# Mutating a nanobody against Bacillus dihydrofolate reductase

An aspartate on a loop of Bacillus dihydrofolate reductase stood out at this binding site, its carboxylate surrounded by hydrogen-bond donors from the starting nanobody's CDR2. All structures and outcomes here were computed, not measured, so even a believable effect on binding remains a prediction.

Target sequence: MINIIACVDLDFGIARDGDIPWHLPDDLRYFREKTEGSFVVMGSTTYKSLRKPLPNRTNIVLSRENNFNDEGVFTYSSIEPILILAKSVDVWIIGGEDIYSLFLPHAQRIYLTNILETFDYDKFFPAGNYLNEKFRIKSVTLGVIDDKNKHEHIFFGFERINDRGCRHVSI

Starting nanobody: QVQLQESGGGLVEAGGSLRLSCLGSGLTFDRYSMGWFRQAPGKEREFVASISRSGSGTNYADSVKGRFTISRDNAKNTVYLQMSSLKPEDTAVYYCAGLDMDGDEVWGQGTQVTVSS

A model of the two together, with the target as the first chain:
Amino acid sequence: MINIIACVDLDFGIARDGDIPWHLPDDLRYFREKTEGSFVVMGSTTYKSLRKPLPNRTNIVLSRENNFNDEGVFTYSSIEPILILAKSVDVWIIGGEDIYSLFLPHAQRIYLTNILETFDYDKFFPAGNYLNEKFRIKSVTLGVIDDKNKHEHIFFGFERINDRGCRHVSI
Amino acid sequence: QVQLQESGGGLVEAGGSLRLSCLGSGLTFDRYSMGWFRQAPGKEREFVASISRSGSGTNYADSVKGRFTISRDNAKNTVYLQMSSLKPEDTAVYYCAGLDMDGDEVWGQGTQVTVSS
């Protein structure tokens, strides 16, 4: 199953130059809890920004130009091998902007952390009308606010509307 | 294993300037976004400033905007807080902290800043 996970501001911004100052520890914990022990898929820019593979996950990098030979890291030049893999296991799409756009038509679930502020970001999650037309909200969870998590945030879970007869709304 | 040690605290007169330093020991300093936090006696710890791993992005608390500047030198494993136009309200223990991409935090022991009127 293809799952998308992202942290967005009020304008669906996701990054500034791929380098984020002091991101919410509560969101990073949420991200780890969702993705640990699974497959994570990212673009080469996102992978390079990590400086090392995410631990306790199988790291997949989508790149046509580079081949990453780090231990436990796999590189593909197209999405088809990843779509085949996703028939058998959960796969987590973790960004950036272009990678979200490639997988959005294939995603069954979307997990968005919405920060209730606007930042000066230059990359955006490709929400548009697609999210409202093809997905329904399945879960809403309030984020923790403290000195380390100073921005108000909400965790949204979305599920794709697959067919006319199989709709289910959970809270 | 990353460890953080603050330095540069002290006593300064109101309107004065002070530069805090935070030295990281360990091989992965450039994998951490860095922040400064402060705690006055009897008050909750509060955010002061943060800087991205490359140093390209910064954030500041409203109470310090235009007076404080965060910077980093990854070659020296160091983050700085340049404090100007200091006020008695800036009196606190200042903590350096690091946050990696997986949510792991590292904290320094703190350095005292005292601003006299």

Numbering runs sequentially along each chain, with no antibody scheme. The aspartate was target D19. Elsewhere, CDR1 lay near target R51 and K52, while CDR3 reached hydrophobic P25 and L28 and basic R32, R57 and K148. Every mutation was in the binder, and each candidate was built from and compared with the current lead, initially the starting nanobody.

## 1. S54G

Binder S54, in CDR2, hydrogen-bonded to target D19 through both backbone and side chain. Replacing it with glycine was predicted to destabilize the complex, so the starting design stayed. G54 kept only the backbone bond, and several contacts shifted elsewhere. Glycine probably suffered from having no side chain with which to bond to or pack against the aspartate.

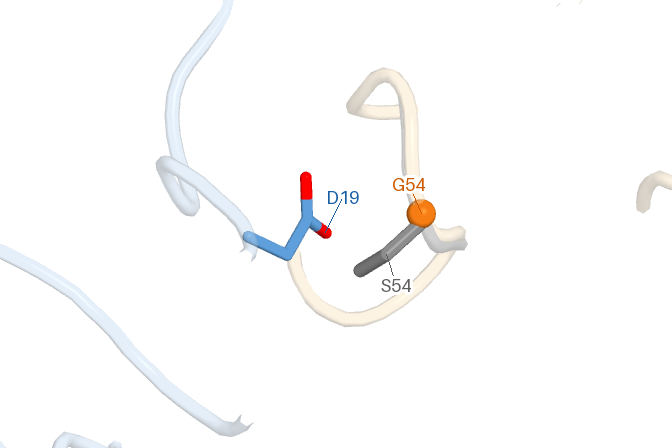
S54G beside target D19, with the old binder laid onto the new pose, the old side chain gray, the new one orange and target residues blue. Throughout, dashed lines are the polar contacts of just the one model drawn; the text counts only contacts that most of the models share.

## 2. S33V/R53N/E105Q

In CDR1, S33 hydrogen-bonded to the backbone of target W22. R53 in CDR2 formed a salt bridge and backbone bond with target D19 and also bonded to target S49, while E105 in CDR3 paired with target K148. The candidate was predicted to destabilize the complex severely and was dropped. It had no reliable pose. Losing a hydroxyl and both charges may have removed too much polar anchoring at once.

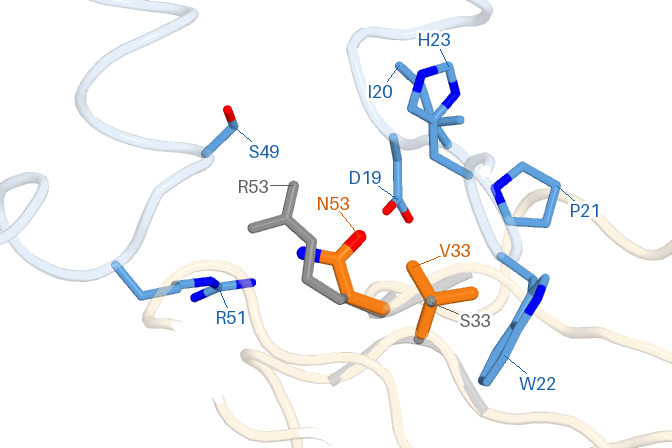
R53N and S33V, laid onto the earlier design's pose, near target D19, W22 and S49.

## 3. R53E/D100M

Binder R53 was paired with target D19, whereas D100 in CDR3 only grazed target L28. A large predicted destabilization followed, leaving the current lead unchanged. The binder could not be placed with confidence. A glutamate beside D19 would plausibly be repelled, although the methionine's share of the loss was unknown.

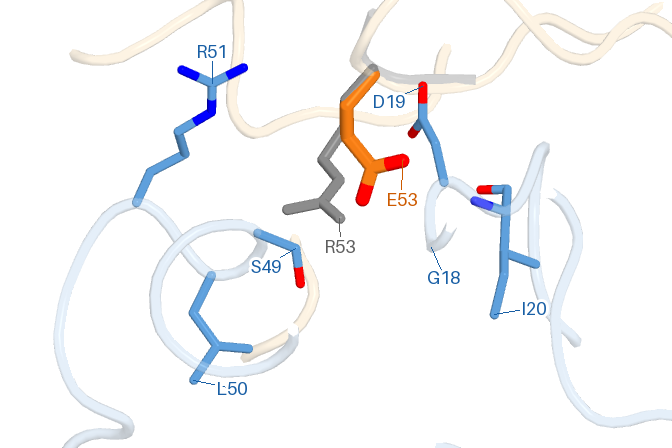
R53E, laid onto the earlier design's pose, near target D19, I20 and S49.

## 4. D30Y/G98D/D104E

D30 in CDR1 brushed target R51, G98 in CDR3 brushed target W22, and D104 formed a salt bridge with target R32. Together the mutations were predicted to destabilize the complex greatly, and none was kept. No dependable pose emerged. Glutamate preserves charge but changes reach, and replacing a glycine can strain a loop, so several explanations remained open.

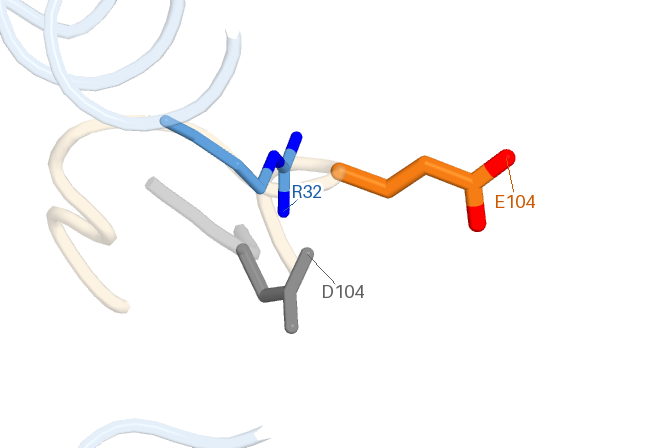
D104E, laid onto the earlier design's pose, beside target R32.

## 5. R53Y/S54L/G103Y

Binder R53 and S54 both engaged target D19 with their side chains, and G103 in CDR3 scarcely reached target L28. This combination was predicted to stabilize the complex and became the current lead.

Y53 and L54 kept their backbone bonds to D19, with Y53 now packing against target I20 and L54 against D19 itself. Y103 lay across target P25, L28 and R29. The added packing apparently outweighed the lost salt bridge and side-chain hydrogen bonds, though no single mutation could be credited.

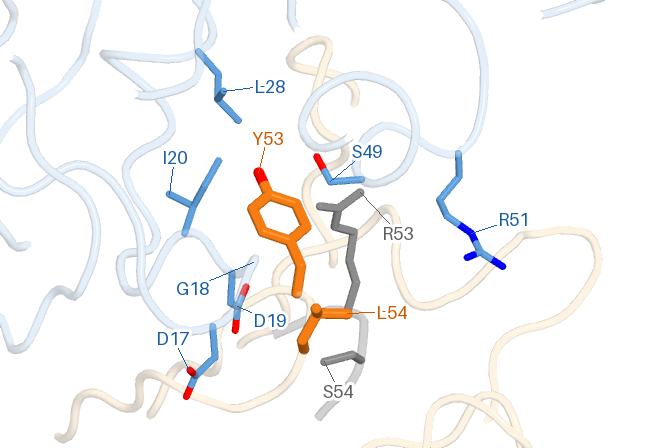
R53Y and S54L near target D19, I20 and S49.

## 6. D30G/R31T/Y103K

Binder D30 now formed a salt bridge with target R51. Binder R31 bonded to the backbone of target L50 and packed along R51 and K52, while Y103 covered target P25, L28 and R29. The predicted effect was strongly destabilizing, and the candidate was discarded. Its pose was uncertain. Shorter CDR1 side chains probably gave up their contacts, and a lysine at 103 would bring positive charge toward target arginines.

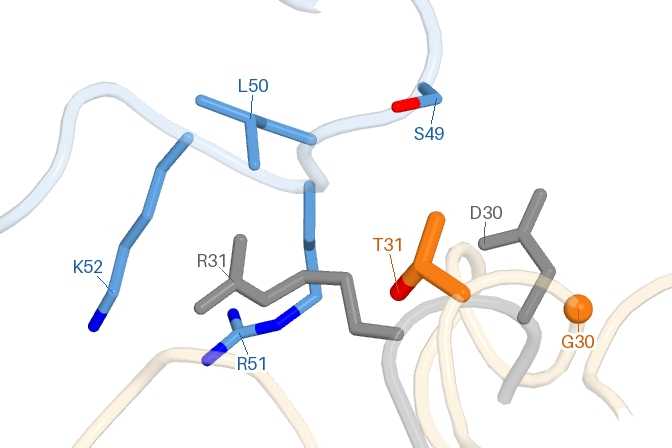
R31T and D30G near target L50, R51 and K52.

## 7. S52T/D102E

S52 in CDR2 hydrogen-bonded to target D19 and touched P21. D102 in CDR3 bonded through its backbone to target R32, packed on P55 and paired with R57. These conservative mutations were predicted to destabilize the complex sharply, so the current lead stood. All those contacts survived, and T52 even added one with target W22. The contacts did not explain the loss.

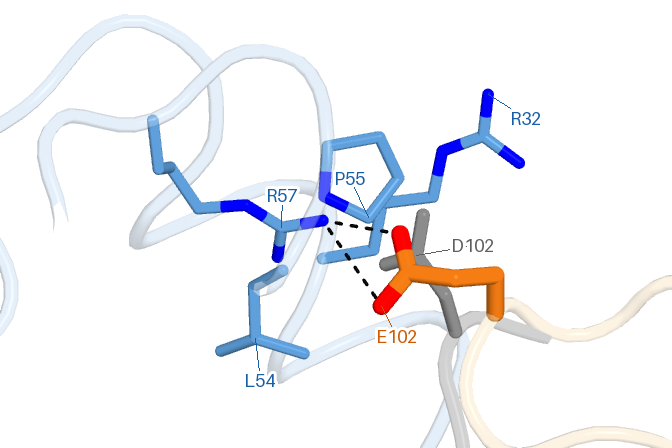
D102E among target R32, L54, P55 and R57.

## 8. Y53H/Y103D

Binder Y53 rested against target I20, and Y103 against target P25, L28 and R29. Exchanging both was predicted to be highly destabilizing, and the tyrosines stayed. No trustworthy pose was found. Although aspartate might pair with a nearby arginine, it would cover proline and leucine poorly, and histidine would offer I20 a smaller, more polar ring.

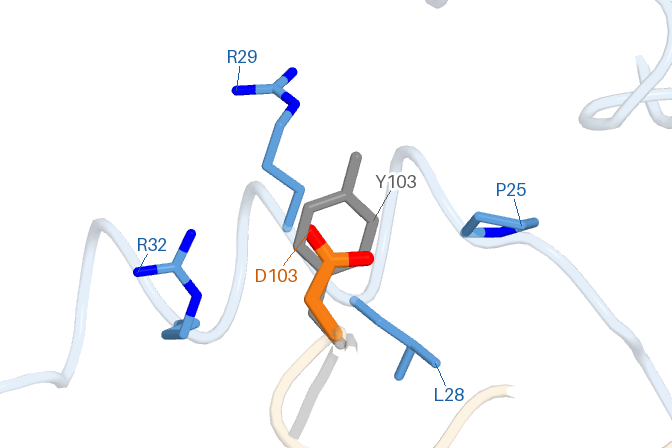
Y103D near target P25, L28, R29 and R32.

## 9. R31W/G55H

Binder R31 hydrogen-bonded to the backbone of target L50, despite sitting near the like charge of K52. G55 in CDR2 made a backbone bond to target D19. The complex was predicted to be far less stable, and neither mutation was retained. With no credible pose, the cause was unclear: tryptophan may have lost the arginine's bond, or histidine may have distorted the turn around D19.

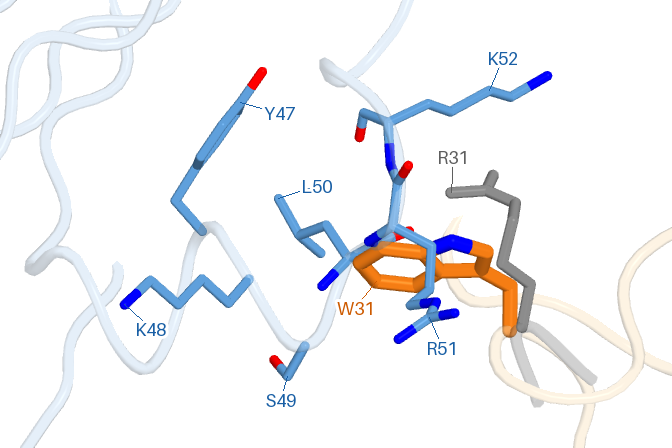
R31W, laid onto the earlier design's pose, near target L50, R51 and K52.

## 10. L54Y/Y103Q

Binder L54 packed against target D19 and bonded to it through the backbone, while Y103 covered the patch around target L28. This pair was set aside after a steep predicted drop in stability. The binder's position was unresolved. Tyrosine may have been too bulky at 54, or glutamine a poor substitute for a flat ring at 103.

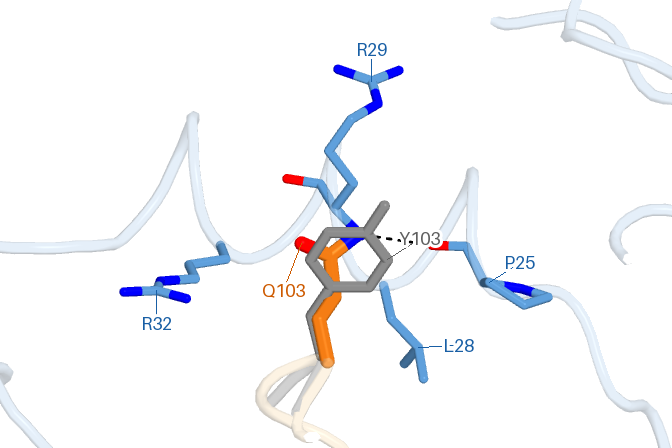
Y103Q near target P25, L28, R29 and R32.

## 11. Y53G/Y103G

Here the binder tyrosines facing target I20 and the P25/L28/R29 patch both became glycine. The change was predicted to destabilize the complex, and the current lead remained. G53 barely reached target D19 and G103 barely reached L28. New packing by binder M101 on target I20 and binder W107 on target K148 apparently did not compensate. The result supported a role for the tyrosines as a pair, without separating them.

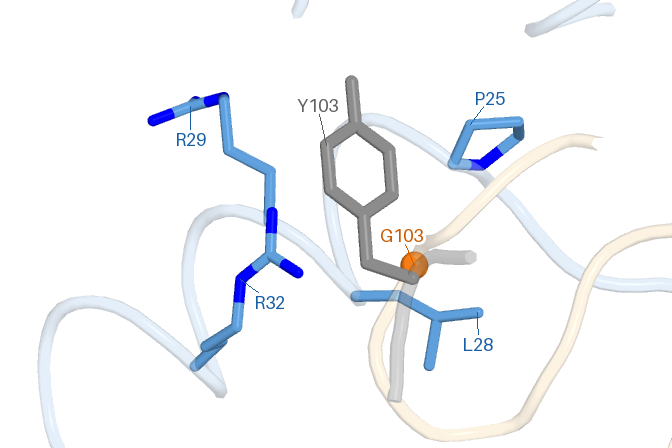
Y103G near target P25, L28, R29 and R32.

## 12. L99M

L99 in CDR3 packed against target H23, P25 and L28. Methionine was predicted to stabilize the complex, and this candidate became the current lead. M99 kept P25 and L28 but lost H23, while framework F47 gained contact with target D147. The benefit belonged to this lone mutation, perhaps because a flexible, unbranched side chain fitted the hydrophobic surface more comfortably.

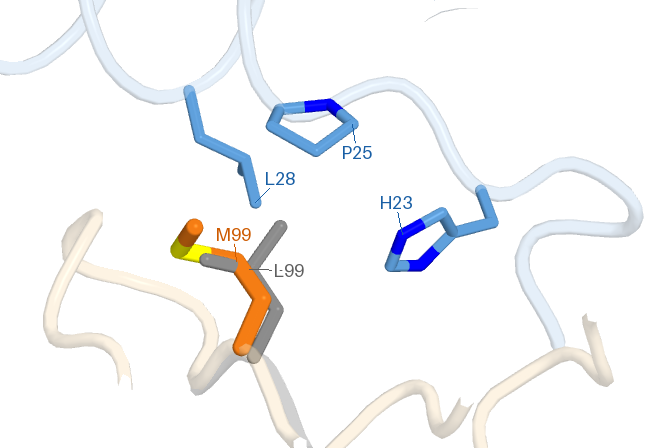
L99M beside target H23, P25 and L28.

## 13. G57F/M99F

G57 in CDR2 made only glancing contact with target P21, and binder M99 sat on target P25 and L28. Predicted stability rose with the phenylalanines, and both were carried forward. F57 packed against target R16, D19 and P21, while binder S52 lost its P21 contact. F99 touched target H23, P25 and K148 but left L28. A ring covering new surface at 57 was a plausible source of the gain, though it was not tested alone.

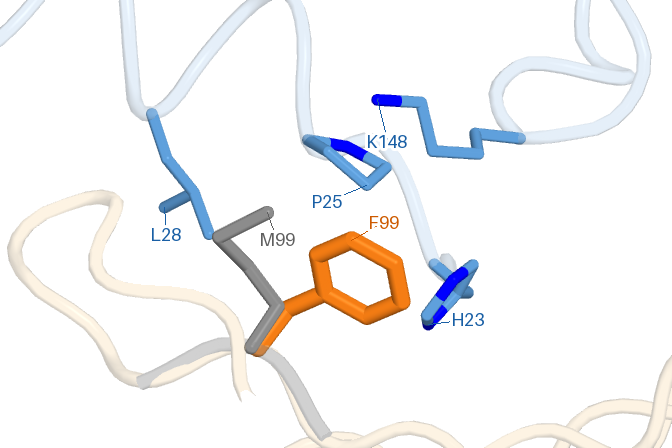
M99F among target H23, P25, L28 and K148.

## 14. S50T/F99M

S50 in CDR2 packed against target H23, and binder F99 against target H23, P25 and K148. The candidate was predicted to stabilize the complex further and took over as the current lead. T50 still touched H23, while M99 returned to P25 and L28. Threonine's extra methyl group or the restored L28 contact could have helped. With methionine back at 99, the net gain since candidate 12 came from G57F and S50T together.

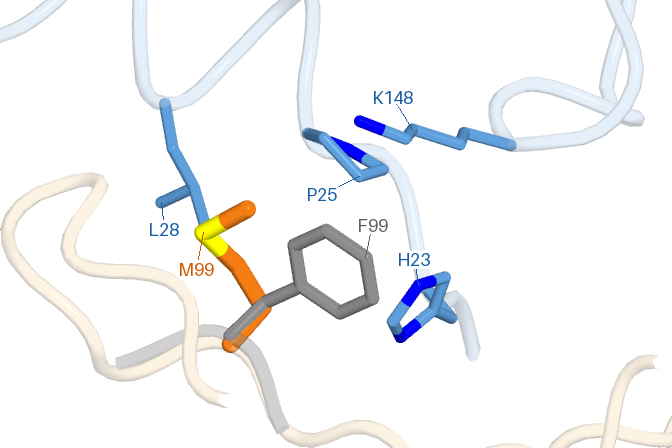
F99M among target H23, P25, L28 and K148.

## 15. D30S/Y53S

Binder D30 formed a salt bridge with target R51, and Y53 packed on target I20 while bonding to D19 through its backbone. Serine at both positions was predicted to destabilize the complex substantially, so neither was adopted. S30 hydrogen-bonded to R51 and S53 kept the backbone bond, but the I20 packing disappeared, as did binder M101's contact with target S49. Hydrogen bonds alone seemed unable to replace the charge pair and packing.

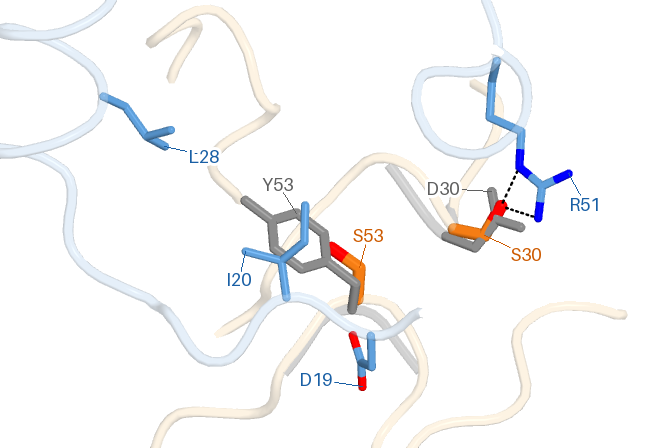
Y53S and D30S near target D19, I20 and R51.

## 16. D100Y/E105N

Binder D100 hardly touched target L28, while E105 formed a salt bridge with target K148. The prediction was a major destabilization, and the current lead was retained. No convincing pose resulted. Removing acidic residues facing a basic surface may have been costly, or the tyrosine may have disturbed CDR3.

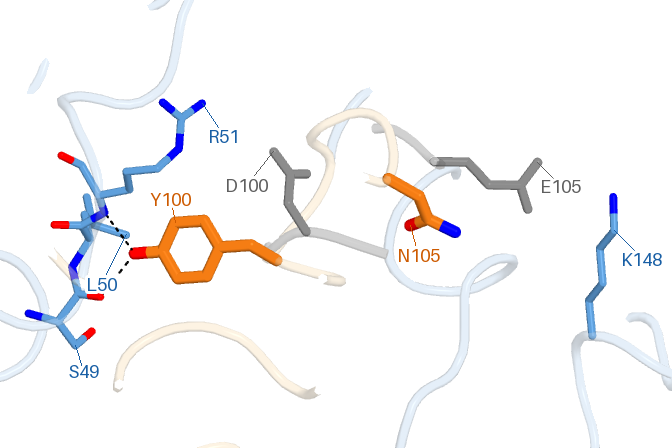
D100Y and E105N with target S49, L50, R51 and K148.

## What the target wanted

Candidate 14 was the best design overall, carrying S50T/R53Y/S54L/G57F/L99M/G103Y. It had a confidently modelled interface and was predicted to form a far more stable complex than the starting nanobody.

Final nanobody: QVQLQESGGGLVEAGGSLRLSCLGSGLTFDRYSMGWFRQAPGKEREFVATISYLGSFTNYADSVKGRFTISRDNAKNTVYLQMSSLKPEDTAVYYCAGMDMDYDEVWGQGTQVTVSS

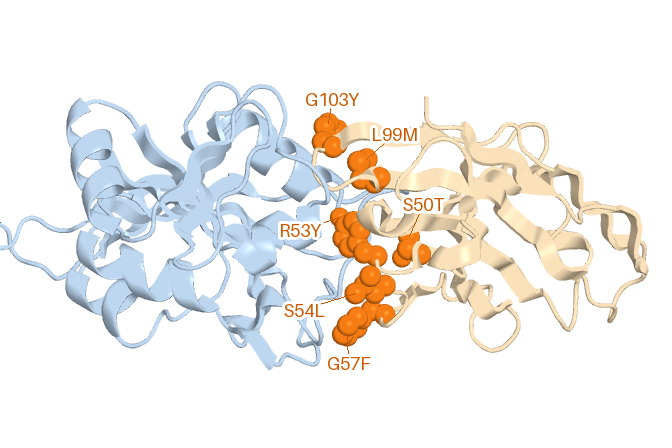
The whole final complex, with the target pale blue, the binder pale orange and side chains that differ from the start as orange spheres.

The predictions favored a CDR2 that held target D19 with the backbone of residues 53 to 56 and the hydroxyls of S52 and S56. Around that anchor they favored larger nonpolar or aromatic side chains: binder Y53 on target I20, L54 against D19, and F57 over R16 and P21. Binder T50 met target H23. The target's P25/L28 patch suited a flexible methionine at binder 99 and an aromatic ring at 103, although only L99M was shown to help by itself.

The favored designs also kept acids opposite the target's basic residues, pairing binder D30 with R51, D102 with R57, D104 with R32 and E105 with K148. Binder R31 retained its bond to the target L50 backbone.

The predictions argued against glycine at 54, an acid at 53, small or polar replacements for the tyrosines, and removal of the acidic partners. Most of these warnings came from combined mutations and were tentative for any one position. Even conservative substitutions that preserved their contacts, as S52T/D102E did, could carry a large predicted cost.